# Mutating a minibinder against a plasmid stabilisation system protein

The target is a plasmid stabilisation system protein from Bacillota.

Target sequence: MRYNIKYEKNCLKYLKKLDKNTQLRIIKSINQLPFGDVKKLHGNMEDYRLRVGKYRIIFSKDEKNLIINIIQIASRGEVYSKL

Starting binder sequence: SKKKKERYLRAFKRFLREAEELEEGEDGTVDLTPALDRARRIAREVVEEEGGSEEEIEEKAEDLAYLQLSPLIDLLYDEGKSKEEIVEKLMDIL

The predicted pose of the binder on its target:
Amino acid sequence: MRYNIKYEKNCLKYLKKLDKNTQLRIIKSINQLPFGDVKKLHGNMEDYRLRVGKYRIIFSKDEKNLIINIIQIASRGEVYSKL
Amino acid sequence: SKKKKERYLRAFKRFLREAEELEEGEDGTVDLTPALDRARRIAREVVEEEGGSEEEIEEKAEDLAYLQLSPLIDLLYDEGKSKEEIVEKLMDIL
Repeated sequence: MRYNIKYEKNCLKYLKKLDKNTQLRIIKSINQLPFGDVKKLHGNMEDYRLRVGKYRIIFSKDEKNLIINIIQIASRGEVYSKL
Repeated sequence: SKKKKERYLRAFKRFLREAEELEEGEDGTVDLTPALDRARRIAREVVEEEGGSEEEIEEKAEDLAYLQLSPLIDLLYDEGKSKEEIVEKLMDIL
């Protein structure tokens, strides 16, 4: 089942600041969603976390419309502030 | 390698000429799918010229496809950089 993957603006701005090899690893892992190192987040049945190395990607999954929305990208040492 | 970098540079130049710039939708999100689809087609064509097994071609083409998206992301929200500048910087890192 294939999802359309959309990125919130802050995620693209975050990706621009990363070194290119890290950026590409994250993009590749995102485009393999919903597969990968994925866990559901508590309290919201539609929100998930994808782990790529030290980075965490928060995304929502809308199974009805087959949309994944990339909400936030942060490193493990950063605060997950946008939910 | 020098020959690998040269092939990748040709793919980047072709992709940037043919790809539409990324646009923010009305909902404030950006859909990378059309650009990725084009990047996959170009990457496949470039890698097929090298030869090899179908499995090798698929792996290399997928890697090259994602590499082509990076310049488009760099151009989004940053109007001061040229496509050539971004590609040159990327190639130095590879």

Every structure and effect on binding described here is a computed prediction, presumably reasonable but never measured.

## 1. D31->F

The starting design is the first baseline. Its strand residue D31 lies against target K6. Predicted binding verdict for D31->F in the binder: greatly worsened.

The mutant cannot be placed reliably on the target, so its contacts are unknown. A likely reason is that a small acid suits the neighbouring lysine much better than a bulky, uncharged ring does. D31 stays.

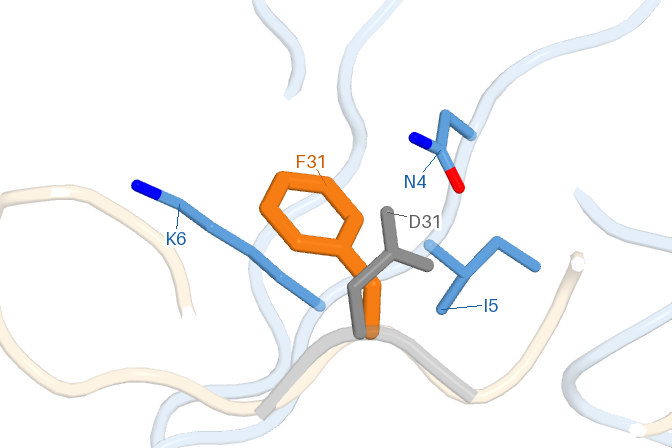
D31->F beside target N4, I5 and K6, with the old side chain gray, the new one orange and target residues blue. In every panel, a dashed line is a polar contact in that particular model; a bond that most other predictions lack is treated as absent in the text.

## 2. L67->M

The binder is altered by L67->M in helix 3, where the leucine rests on target L24. Its predicted grip is thereby tightened, and this mutant becomes the baseline.

M67 still meets L24. Nearby, binder S70 and D74 gain hydrogen bonds to target K20 and Q23 respectively, and binder I93 reaches target N21. Flexible, unbranched methionine may let the helices settle together while preserving the hydrophobic contact.

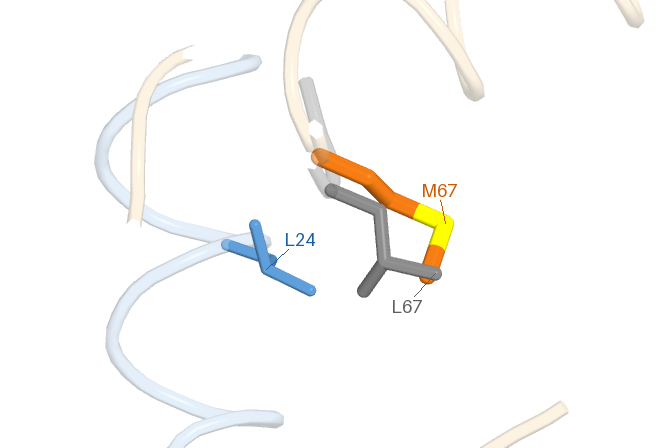
L67->M next to target L24.

## 3. Y66->D

The Y66->D mutant is built from the new baseline, whose helix 3 tyrosine covers target I27, K28 and N31. It is predicted to be a far weaker binder and is discarded.

No dependable model of the complex emerges. Aspartate could in principle pair with K28, but it probably cannot replace the broad ring that lies over I27 and the lysine's hydrocarbon stem.

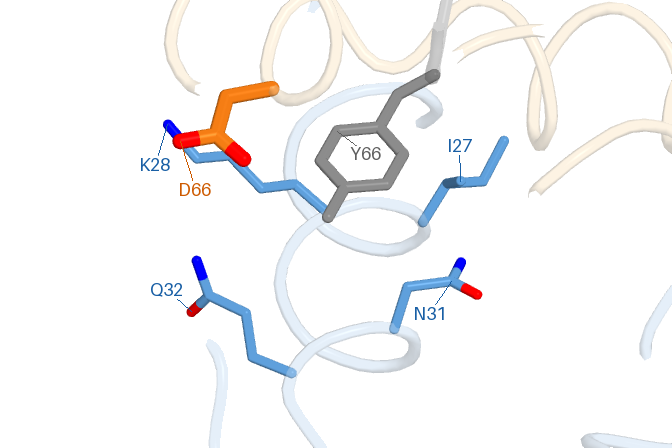
Y66->D, with the mutant laid onto the earlier design's pose, near target I27, K28, N31 and Q32.

## 4. S70->A

In binder helix 3, S70 forms hydrogen bonds with target K20 and Q23. Computed verdict for S70->A: binding is much worse, so serine stays.

A70 touches target L24 instead. Among other shifts, binder E24 pairs with target K9, while binder L32 loses its backbone hydrogen bond to target I5 and binder T33 leaves target N4. Removing the hydroxyl seems to disturb the fit well beyond its own site.

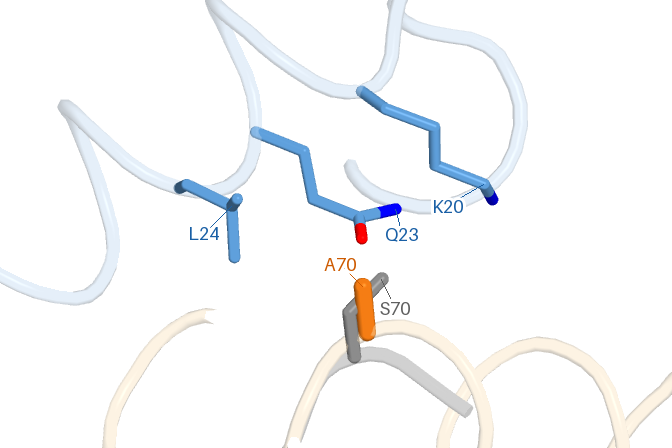
S70->A among target K20, Q23 and L24.

## 5. P71->L

The mutation P71->L replaces a helix 3 proline that has no lasting contact with the target. The binder's modelled grip is greatly tightened, and the baseline now carries L67->M/P71->L.

L71 makes no lasting contact either. Binder I73 gains target L15, while binder D74, L90 and I93 each give up an interaction, so contacts alone do not explain the gain. Proline lacks the amide hydrogen that helices use for bonding, and leucine plausibly steadies the helix that presents Y66, S70 and I73.

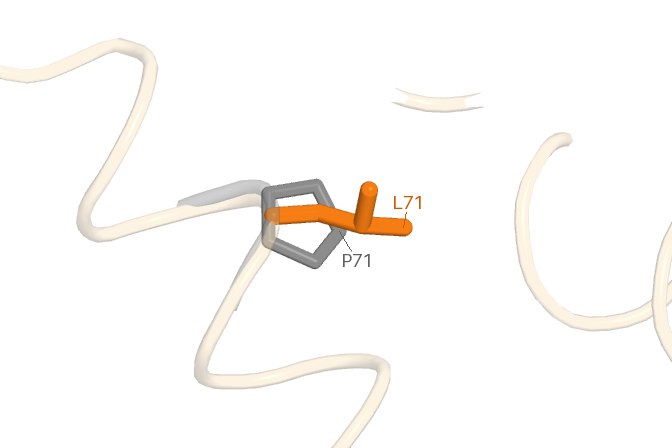
P71->L, with no target residue near enough to be drawn.

## 6. I73->M

Built from this baseline, the I73->M mutant changes a helix 3 residue nestled among target L12, L15 and I27. It is expected to be the weaker binder and is set aside.

M73 keeps L15 and I27 but loses L12, as does binder L76. The hydrogen bond from binder D74 to target Q23 also disappears. Compact, branched isoleucine apparently fits this hydrophobic patch better than a longer side chain.

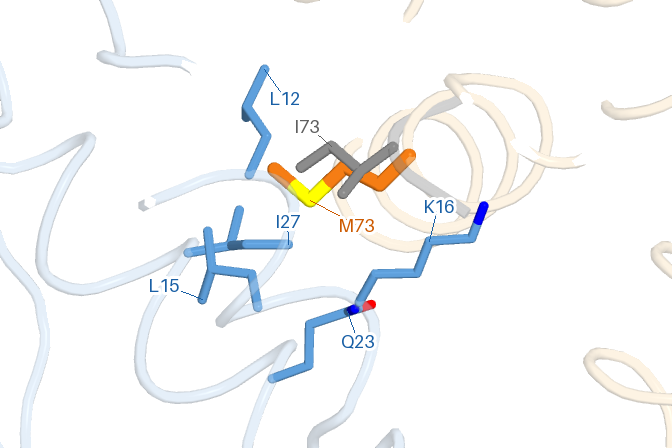
I73->M with target L12, L15, K16, Q23 and I27.

## 7. E79->P

Binder loop residue E79 forms a salt bridge with target K16. Predicted verdict for E79->P: binding worsens sharply, and the baseline stands.

P79 does not engage the target consistently, while binder E24 now meets target K9 and binder S70 meets target L24. The lost charge pair is one likely cause. Proline may also distort the loop, and this mutant cannot separate the two effects.

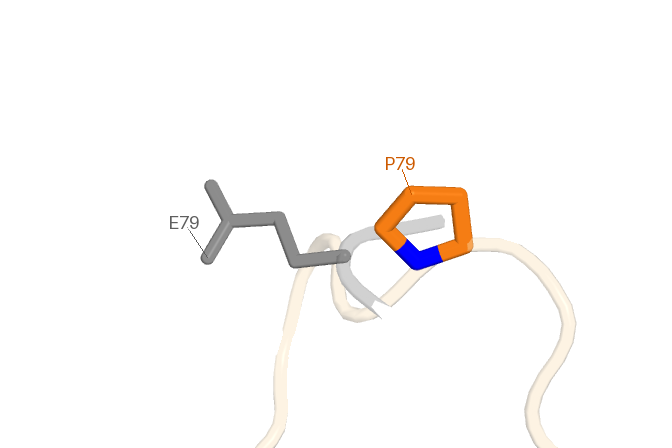
E79->P, with the old binder laid onto the new pose and no target residue close enough to draw.

## 8. T29->Y

The binder is altered by T29->Y, at a strand position running alongside target K6, Y7 and E8. Its computed grip stays about as it was, and threonine is retained.

Y29 keeps those neighbours and adds target N69. Binder G28 gains a backbone hydrogen bond with target K9, while binder S70 loses its bond to target Q23. There seems to be room for a ring here, but added contact need not bring added benefit.

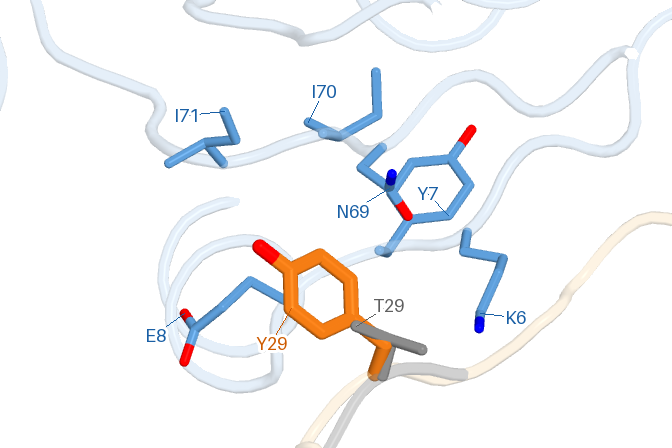
T29->Y alongside target K6, Y7, E8 and N69.

## 9. V30->F

Binder V30 pairs its backbone with target Y7 and leans on target L12. The V30->F mutant is predicted to bind about as strongly as the baseline and is not adopted.

F30 preserves both interactions and reaches target K9, although binder Y77 slips off target L12 and binder S70 loses its bond to target Q23. The tolerance probably arises because strand pairing uses main-chain atoms, which both residues supply.

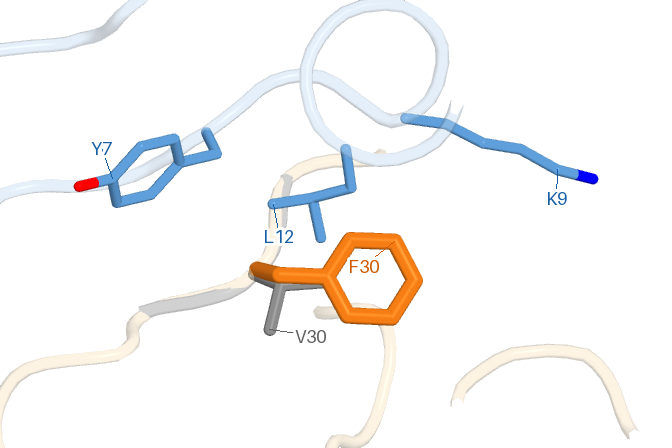
V30->F near target Y7, K9 and L12.

## 10. I93->W

In binder helix 4, I93 touches target K20. Modelled binding verdict for I93->W: essentially steady, leaving the baseline unchanged.

W93 spreads over target K20, N21 and L24 and forms a hydrogen bond with N21. Binder D74 and L90 also regain contacts with target K16 and K20 respectively. The contacts do not explain why this richer interface brings no clear advantage.

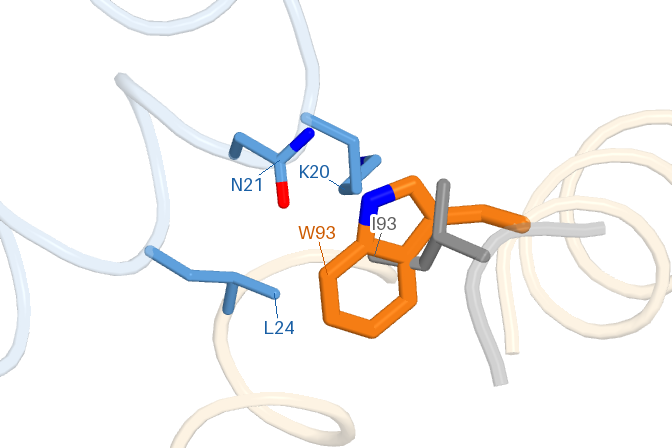
I93->W beside target K20, N21 and L24.

## 11. Y77->F

The mutation Y77->F removes the hydroxyl from a binder loop residue lying across target K9, L12 and K13. The predicted grip is little changed, and tyrosine stays.

F77 covers the same residues, suggesting that the ring does the work. Binder S70 loses its hydrogen bonds to target K20 and Q23 at no evident cost, so those bonds alone may not explain the result for S70->A.

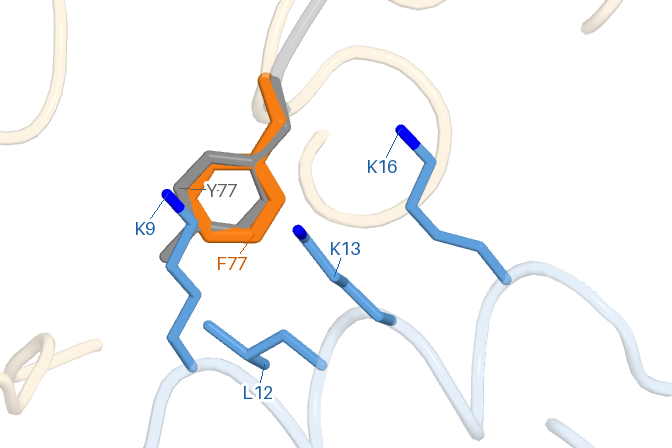
Y77->F with target K9, L12, K13 and K16.

## 12. D37->F

The D37->F mutant replaces a helix 2 aspartate that forms a salt bridge with target R2. In the prediction it is neither clearly stronger nor weaker than the baseline, which is kept.

F37 finds no stable partner, and binder L90 picks up target K20. The original salt bridge appears dispensable, perhaps because water competes well for charges near the end of the target chain.

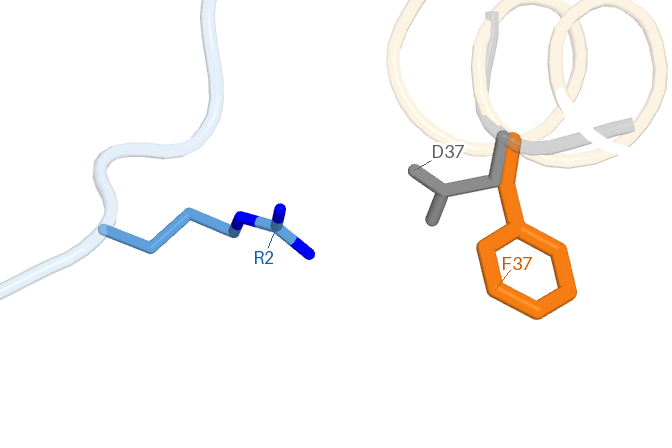
D37->F near target R2.

## 13. I73->Y

Binder I73 sits against target L12, L15 and I27. Computed verdict for I73->Y: binding is far worse, and isoleucine remains.

The prediction yields no trustworthy bound arrangement. Together with I73->M, this suggests a site that selects for shape: a longer, flexible chain fits less well, and a large, rigid ring with a polar tip fits worse still.

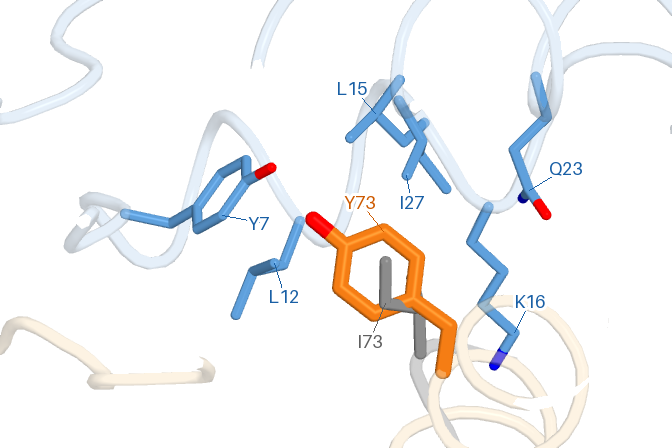
I73->Y among target Y7, L12, L15, K16, Q23 and I27.

## 14. E24->A

The binder is altered by E24->A, at a loop position with no persistent target contact. Its expected grip remains much the same, and the mutation is not carried forward.

A24 also stays free of the target, and no other contacts change. E24 pairs with target K9 in the S70->A and E79->P mutants, but its charge seems to contribute little in the baseline.

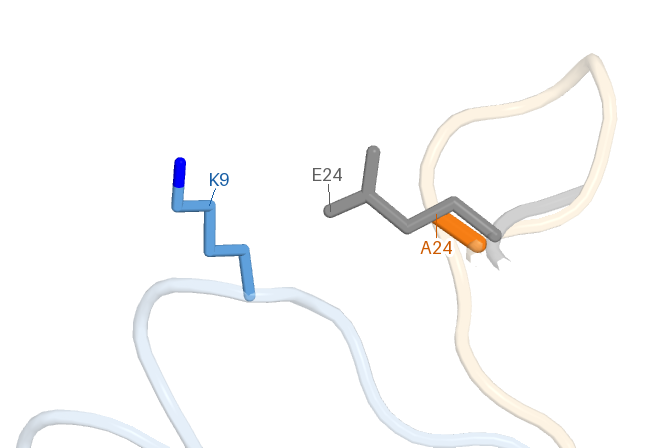
E24->A near target K9.

## 15. K81->V

The K81->V mutant changes a binder loop lysine that only grazes target K16. Its predicted binding is roughly equal to that of the baseline, which stands.

V81 has no regular partner on the target, and binder L90 replaces binder I93 against target K20. Removing a positive charge near a lysine might relieve repulsion, but this position is probably too peripheral to matter.

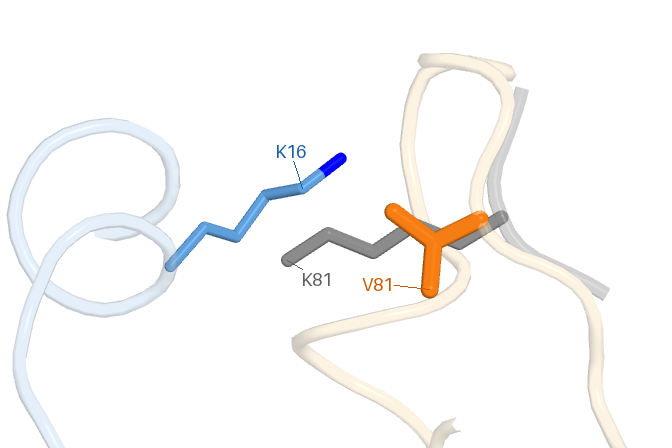
K81->V near target K16.

## 16. T33->I

In binder helix 2, T33 rests against target N4 and forms a hydrogen bond with the backbone of target I5. Predicted verdict for T33->I: binding is greatly worsened, so threonine is kept.

The mutant's position on the target is too uncertain to read. Isoleucine retains threonine's branching but is larger and has no hydroxyl, so it probably forfeits the hydrogen bond and crowds the target's strand.

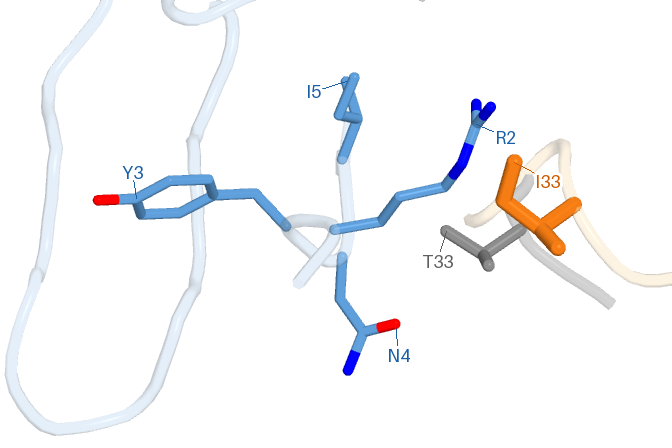
T33->I beside target R2, Y3, N4 and I5.

## The resulting design

The best design overall is L67->M/P71->L, predicted to bind far better than the starting design, with a confidently modelled interface.

Final binder sequence: SKKKKERYLRAFKRFLREAEELEEGEDGTVDLTPALDRARRIAREVVEEEGGSEEEIEEKAEDLAYMQLSLLIDLLYDEGKSKEEIVEKLMDIL

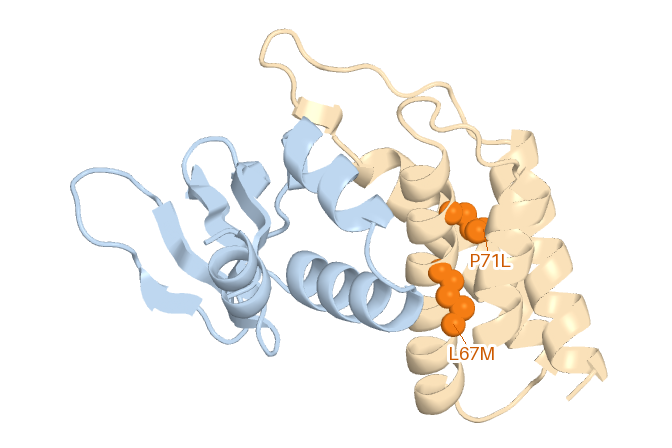
The final complex, with the target pale blue, the binder pale orange and the side chains from L67->M/P71->L as orange spheres.

## What this target wants from a binder

The predictions favor a binder that follows the target's strand from N4 to E8 and covers the neighbouring helices. Along that strand, binder V30 and L32 supply backbone hydrogen bonds, supported by small polar side chains at D31 and T33.

Against the target helices, the favored binder has a broad aromatic at 66, methionine over leucine at 67, serine over alanine at 70 and a compact, branched hydrophobe at 73. Leucine is much preferred to proline at 71, probably for the helix's own sake. In the following loop, either tyrosine or phenylalanine serves at 77. Acidic binder residues D74 and E79 complement target K20 and K16.

The predictions argue against bulky hydrophobes at binder positions 31 and 33, a small acid at 66, longer side chains at 73 and proline at 71 or 79. Larger rings at 29, 30 and 93 are tolerated, but their extra contacts bring no clear gain in predicted binding.